# Mutating a minibinder against an archaeal PIN domain protein

The surface we are covering is a helical patch on an archaeal PIN domain-containing protein, where isoleucine, leucine and methionine side chains lie among charged and polar ones. A 78-residue minibinder lays its strands and loops across it.

Our target: MRWILDACTLIYLIKTDLFSKFMNLTEYSVVIDSSVYQEVVIKGKAGSFPDASTAEISLNKFKIPVISIDITEELAQFRDPGESSCYILAKEEGVCLTSDDRAYKKFLNAGQKVVRLDSFYFEKLNQNKLTKAEFINILKKLESINATKPKSILFFMEKLQKRRGVEQND

Our starting binder: NYDDLRRAFINLKGATYVVIFAKDGSAKVFSVTDERMFSAFVDKNGNVVFGPESKGVTEQDRLDVLESVRLGREKLAQ

Predicted starting complex, target first:
Amino acid sequence: MRWILDACTLIYLIKTDLFSKFMNLTEYSVVIDSSVYQEVVIKGKAGSFPDASTAEISLNKFKIPVISIDITEELAQFRDPGESSCYILAKEEGVCLTSDDRAYKKFLNAGQKVVRLDSFYFEKLNQNKLTKAEFINILKKLESINATKPKSILFFMEKLQKRRGVEQND
Amino acid sequence: NYDDLRRAFINLKGATYVVIFAKDGSAKVFSVTDERMFSAFVDKNGNVVFGPESKGVTEQDRLDVLESVRLGREKLAQ
């Protein structure tokens, strides 16, 4: 099983300074496609975005594979190279990890395995790999860059309140 | 529809208050530490109703909920 990061998720992990924590929490391998690398690192450097250099450093530090695949057929369906390649990679093996509502709905409608970044962290809380305070701090960081939504925050907070002491001292 | 709801994270007395505002001026509030969590609904008139899972709540908790809502409104007004 592997996580396939889309471009927005990679950028959000960099902007929140959560990339190392994400890698420490995941039990699965992590990959990106070449279109994600092109968009975030290559185009980002050409545009002088500081996140591009940080993303490149992080990808190299964790030795994240960059996979190139033939997306010709899928471009007719998705019209976005990054979405097309995440679709193919997840269909072969894994789960798309996205923070974009439009992409999330497209993958659900196509029958693909897809998870939101905020839901990933909530599951780590449920597995007792995060404390309640750590999860709330992650939500705050995600909210500060619009990487989570008020209704998602409400959902998580309501679920968290109904947990019977599981979060404490974990 | 929750997508347009405004929200604030307010630190007060060692707890994080997650405040989610409805369009009608009411708010849902969650107070969180590692040791304790409770929720409340605050109507547009400032009346506080604690959630059914919120045990051992006190008058100070009610005042802190109201303060978190006030601070949240100030933060969002900027």

Every structure and outcome here is computed, and none has been checked by experiment. We compare each mutant with the working design, the best one so far. Residues numbered above 100 are always the target's, and the others are the binder's.

## Tyrosine 2 to aspartate

With aspartate at this loop position, predicted binding is unchanged. Tyr2 rests against the target's Lys151 and Leu154, whereas Asp2 only grazes Pro150 and Lys151, so the ring seems dispensable.

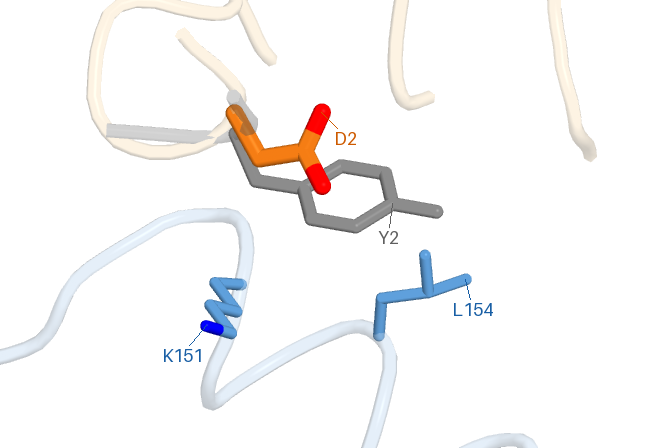
Tyrosine 2 to aspartate beside Lys151 and Leu154, with the old side chain gray, the new one orange and the target's residues blue. Here and below, any dashes link polar atoms that lie close in one sampled model; the description keeps to bonds found in a majority of the models.

## Glutamate 35 to aspartate

Shortening this loop side chain is predicted to be harmless. Glu35 has no lasting partner, and Asp35 just brushes Arg164. Elsewhere, contacts form with Lys162 and Asn169 while others with Leu154 and Lys132 disappear, perhaps an even trade.

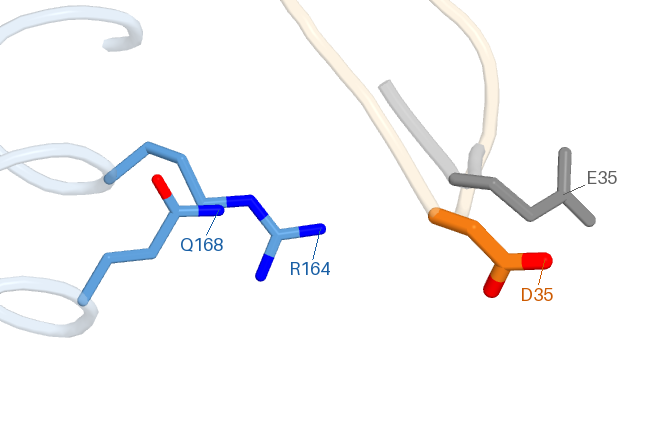
Glutamate 35 to aspartate, with Arg164 and Gln168.

## Glutamate 35 to threonine

Threonine here leaves predicted binding about where it was. It hardly reaches Gln168, and the negative charge appears unnecessary.

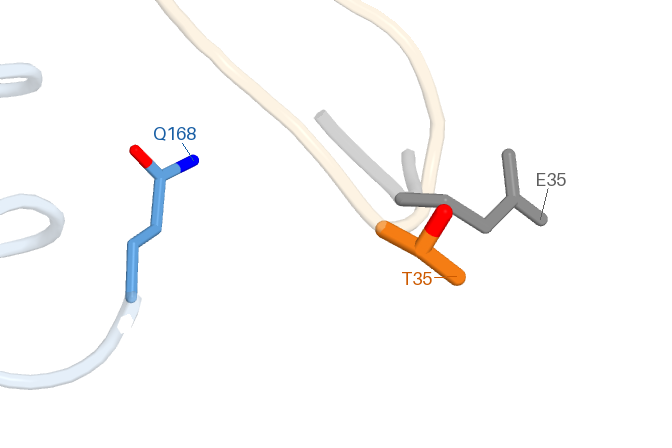
Glutamate 35 to threonine, with Gln168.

## Phenylalanine 9 to glutamine, threonine 33 to aspartate, serine 54 to glutamine

Together, these mutations are predicted to destabilize the complex severely. Phe9, on the first strand, nestles among Ile136, Leu139, Lys140, Glu143 and Ile153, while Thr33 skims Lys132 and Ser54 hydrogen-bonds to Gln161. The mutant cannot be placed reliably on the target. Losing the ring is a plausible cause, but we cannot separate the three changes.

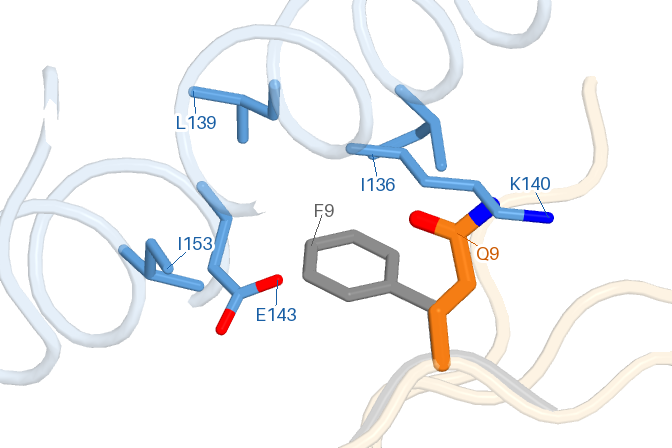
Phenylalanine 9 to glutamine, overlaid on the earlier pose, with Ile136, Leu139 and Ile153.

## Phenylalanine 38 to aspartate

Aspartate at this fourth-strand position is predicted to weaken binding greatly, and it leaves the binder's placement uncertain. Phe38 makes only glancing contact with Gln161, which does not explain the loss. Perhaps aspartate, a poor strand former, disturbs the binder's own fold.

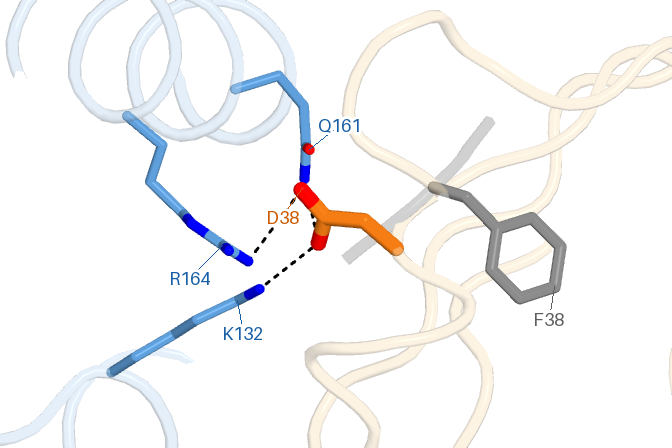
Phenylalanine 38 to aspartate, with Lys132, Gln161 and Arg164.

## Phenylalanine 9 to tryptophan, valine 18 to leucine, phenylalanine 38 to threonine

This mutant is expected to be a weaker binder. Trp9 keeps Ile136 and Lys140 but loses Leu139, Glu143 and Ile153. On the second strand, Val18 presses against Met157, which Leu18 merely brushes, and position 38 stays marginal. Arg7, Thr16 and Ile20 also lose contacts. The larger side chains may hold the sheet off the helices, although Thr38 could contribute too.

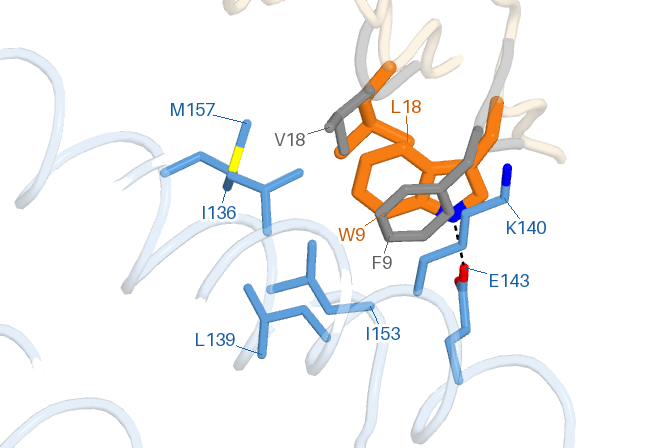
Phenylalanine 9 to tryptophan and valine 18 to leucine, with Ile136, Lys140, Ile153 and Met157.

## Phenylalanine 30 to tryptophan, methionine 37 to isoleucine, arginine 62 to lysine

This combination is predicted to strengthen binding. On the third strand, Trp30 retains Leu154 and Met157, gives up Glu158 and hydrogen-bonds to Gln161, something a phenylalanine ring has no polar group to do. On the fourth, Ile37 keeps Leu160 and Gln161 and exchanges Met157 for Arg164, to which its backbone also hydrogen-bonds. Position 62, in the binder's helix, has no persistent target contact before or after.

The gain may come from pairing nonpolar packing with new hydrogen bonds, but the credit belongs to the set. All three mutations enter the working design.

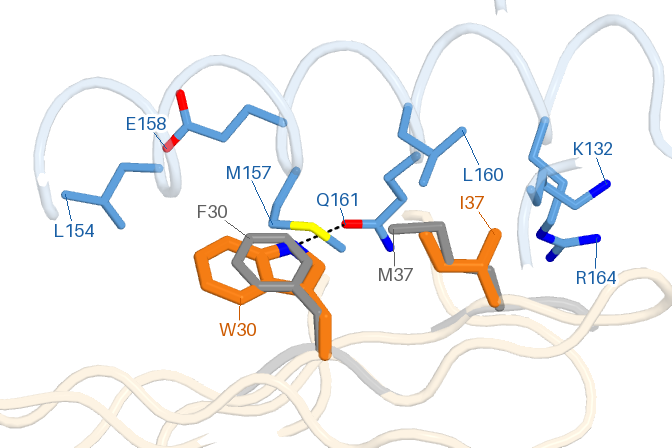
Methionine 37 to isoleucine and phenylalanine 30 to tryptophan, with Leu154, Met157, Gln161 and Arg164.

## Threonine 16 to methionine

Predicted binding is unchanged with methionine on the second strand. Either side chain lies against Ile136, so the extra length finds no new partner, and Ile37 loses its packing against Arg164.

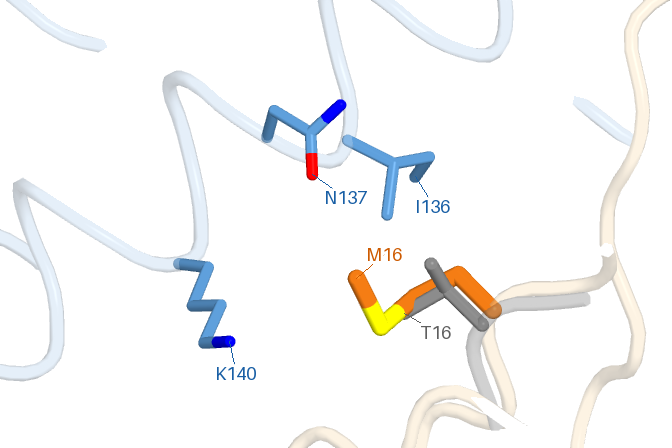
Threonine 16 to methionine, with Ile136, Asn137 and Lys140.

## Phenylalanine 9 to aspartate

This single mutation is predicted to be very harmful. Of the ring's partners, Asp9 keeps only faint contact with Ile136 and Lys140. Arg7 shifts toward those residues and Ile153, leaving Asn146 and Pro150, and Thr16 loses Ile136. A short carboxylate presumably cannot cover this nonpolar site, and Glu143 may repel it.

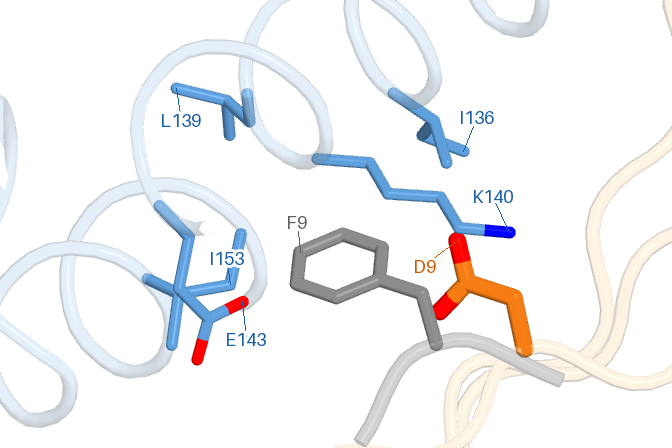
Phenylalanine 9 to aspartate, with Ile136, Leu139, Lys140, Glu143 and Ile153.

## Valine 32 to phenylalanine

Predicted binding is sharply reduced by phenylalanine at this third-strand position. Val32 contacts Ile136, and the ring adds Met157 and Leu160. But Phe9 loses Ile136, and the loop residue Asp34 loses hydrogen bonds to Thr131 and Lys132. The added bulk apparently gains its contacts by displacing its neighbors.

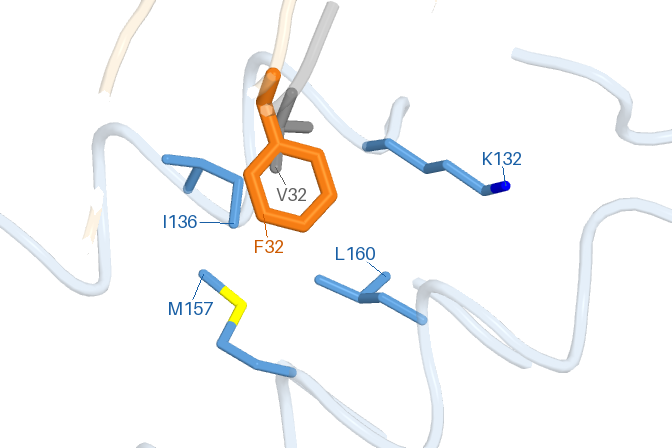
Valine 32 to phenylalanine, with Lys132, Ile136, Met157 and Leu160.

## Arginine 7 to valine

Valine on the first strand is predicted to stabilize the complex. Arg7 lies along Glu143 and Pro150, with a salt bridge to Glu143 and a hydrogen bond to Asn146. Val7 gives up both polar links, keeps the packing and adds Ile153. Trp30 and Ser39 also lose their hydrogen bonds to Gln161.

A compact, strand-favoring side chain against Ile153 seems to outweigh those bonds, perhaps because water competes for exposed polar groups. We carry Val7 forward.

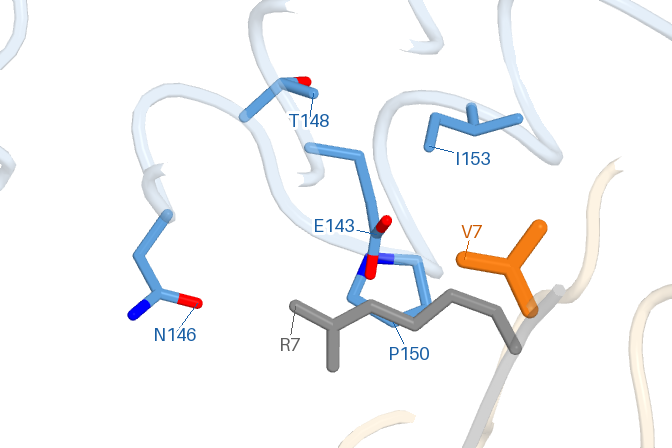
Arginine 7 to valine, with Glu143, Asn146, Pro150 and Ile153.

## Valine 7 to alanine, valine 32 to alanine, serine 39 to aspartate

As a group, these are predicted to be harmless. Ala7 keeps only Pro150, Ala32 loses Lys132 and scarcely meets Ile136, and Asp39 sits more firmly against Gln161 than serine does. Val18 and Ile20 lose some packing, and the salt bridge from Lys28 to Glu158 goes. The contacts do not explain why this costs so little. We keep the working design.

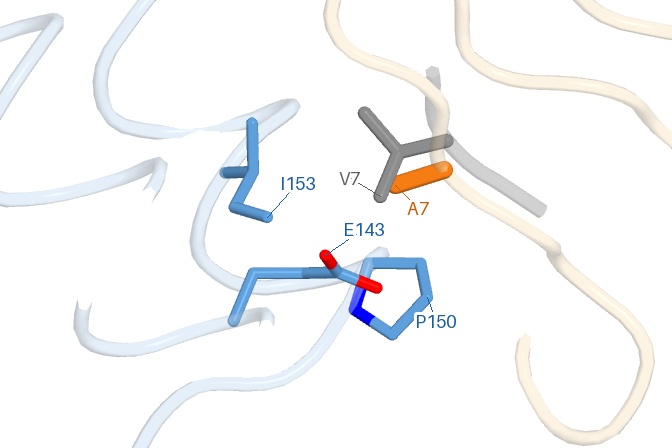
Valine 7 to alanine, with Glu143, Pro150 and Ile153.

## Tryptophan 30 to phenylalanine, isoleucine 37 to leucine, glutamate 53 to glycine

We expect neither a stronger nor a weaker binder from this trio. Phe30 holds Leu154 and Met157 and regains Glu158, while Leu37 holds Leu160 and Gln161 but drops Arg164. Gly53 loses light loop contacts with Gln161 and Lys162, and Ser39 recovers its hydrogen bond to Gln161. Similar side chains probably preserve the main packing.

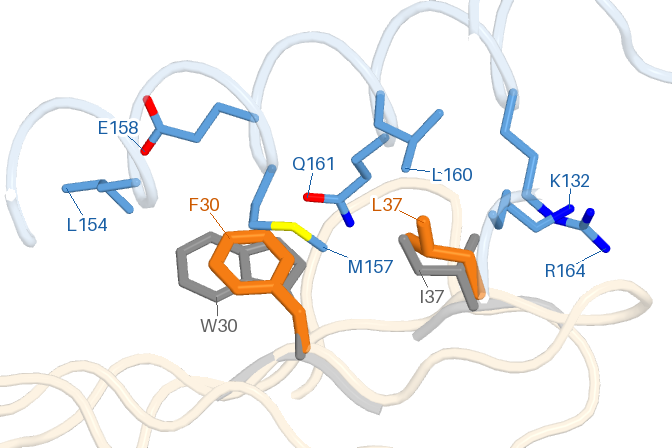
Isoleucine 37 to leucine and tryptophan 30 to phenylalanine, with Leu154, Met157, Leu160 and Gln161.

## Phenylalanine 38 to leucine

Leucine here leaves predicted binding unchanged. The slight contact with Gln161 vanishes, and Trp30 hydrogen-bonds to that residue again. Given the aspartate result, position 38 may need a hydrophobic side chain for the binder's own structure.

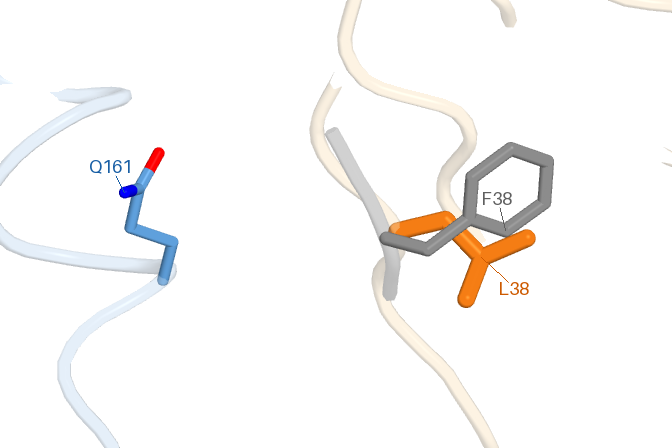
Phenylalanine 38 to leucine, with Gln161.

## Glutamate 53 to aspartate

The shorter acid is predicted neither to stabilize nor to destabilize the complex. Glu53 skims Gln161 and Lys162, whereas Asp53 settles against Gln161. This loop contact seems to matter little.

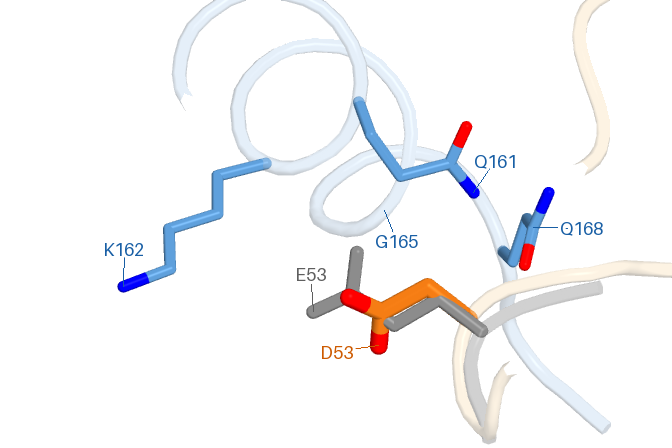
Glutamate 53 to aspartate, with Gln161 and Lys162.

## Valine 7 to phenylalanine, valine 18 to leucine, valine 32 to glutamine

Replacing these valines is expected to give a far weaker binder. Between them they cover a stretch that includes Ile136, Pro150, Ile153 and Met157, and the mutant has no dependable bound arrangement. Every replacement is larger, so crowding is a reasonable guess, though we cannot blame any one alone.

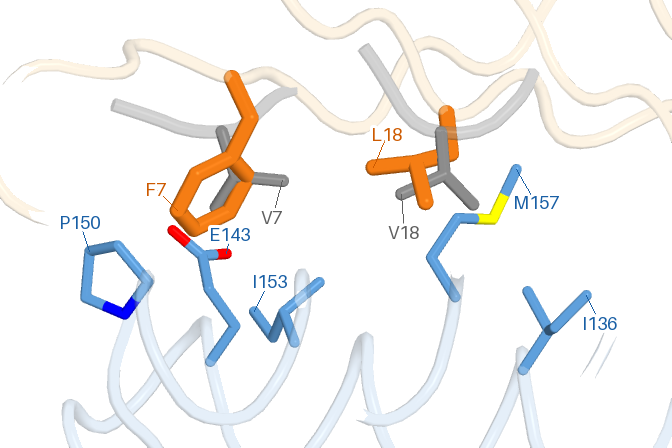
Valine 7 to phenylalanine and valine 18 to leucine, with Ile136, Pro150, Ile153 and Met157.

## Isoleucine 37 to glutamine

Glutamine here is predicted to be harmless. Ile37 leans on Leu160, Gln161 and Arg164. Gln37 stays against Arg164 and hydrogen-bonds to Lys132 and the backbone of Leu160, while Asp34 loses its backbone bond to Lys132. Polar contacts can apparently stand in for packing at this spot.

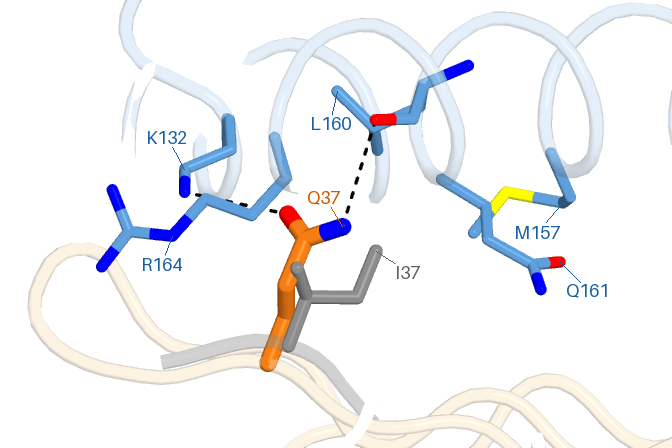
Isoleucine 37 to glutamine, with Lys132, Leu160 and Arg164.

## Phenylalanine 9 to arginine

Arginine in place of the ring is predicted to weaken binding drastically. No trustworthy complex emerges, so we have no new contacts to inspect. The site formed by Ile136, Leu139 and Ile153 seems no more suited to a positive charge than to a negative one.

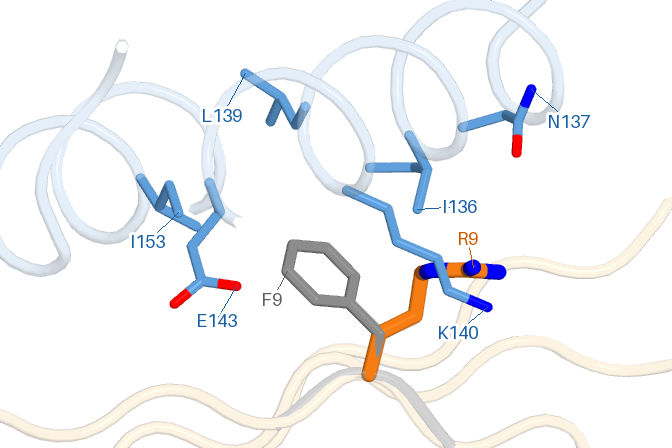
Phenylalanine 9 to arginine, overlaid on the earlier pose, with Ile136, Leu139 and Ile153.

## The resulting design and what the target wants

The best design overall carries arginine 7 to valine, phenylalanine 30 to tryptophan, methionine 37 to isoleucine and arginine 62 to lysine. Its interface is modelled with confidence, and its predicted binding is greatly improved over the start.

Its sequence: NYDDLRVAFINLKGATYVVIFAKDGSAKVWSVTDERIFSAFVDKNGNVVFGPESKGVTEQDKLDVLESVRLGREKLAQ

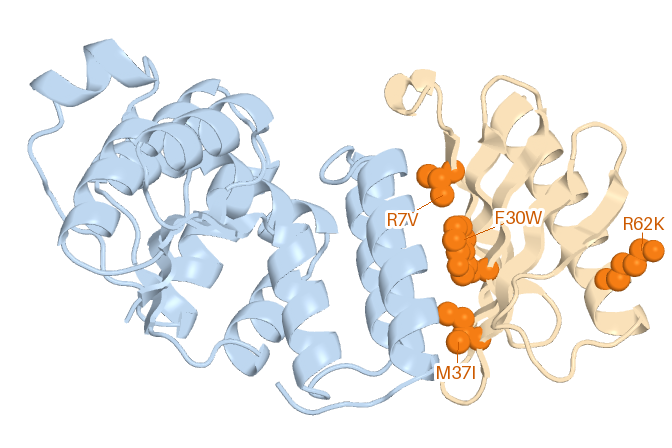
The whole final complex, with the target pale blue, the binder pale orange and the side chains that differ from the start as orange spheres.

The predictions favor a closely fitting nonpolar sheet over the target's Ile136, Ile153, Leu154 and Met157. Position 9 wants phenylalanine: either charge there is strongly disfavored, and the combinations containing glutamine or tryptophan also lose ground. Around it, positions 7, 18 and 32 suit compact nonpolar side chains such as valine. Position 30 suits an aromatic ring, position 37 accepts isoleucine, leucine or glutamine, and Asp34 supplies hydrogen bonds from Thr131 through Ala133. Loop positions 2, 35 and 53 tolerate the changes tried, without predicted gain.

The predictions argue against a bulky ring at 32, against enlarging the three valines together, and against aspartate at 38, where phenylalanine or leucine is favored even with almost no contact to the target.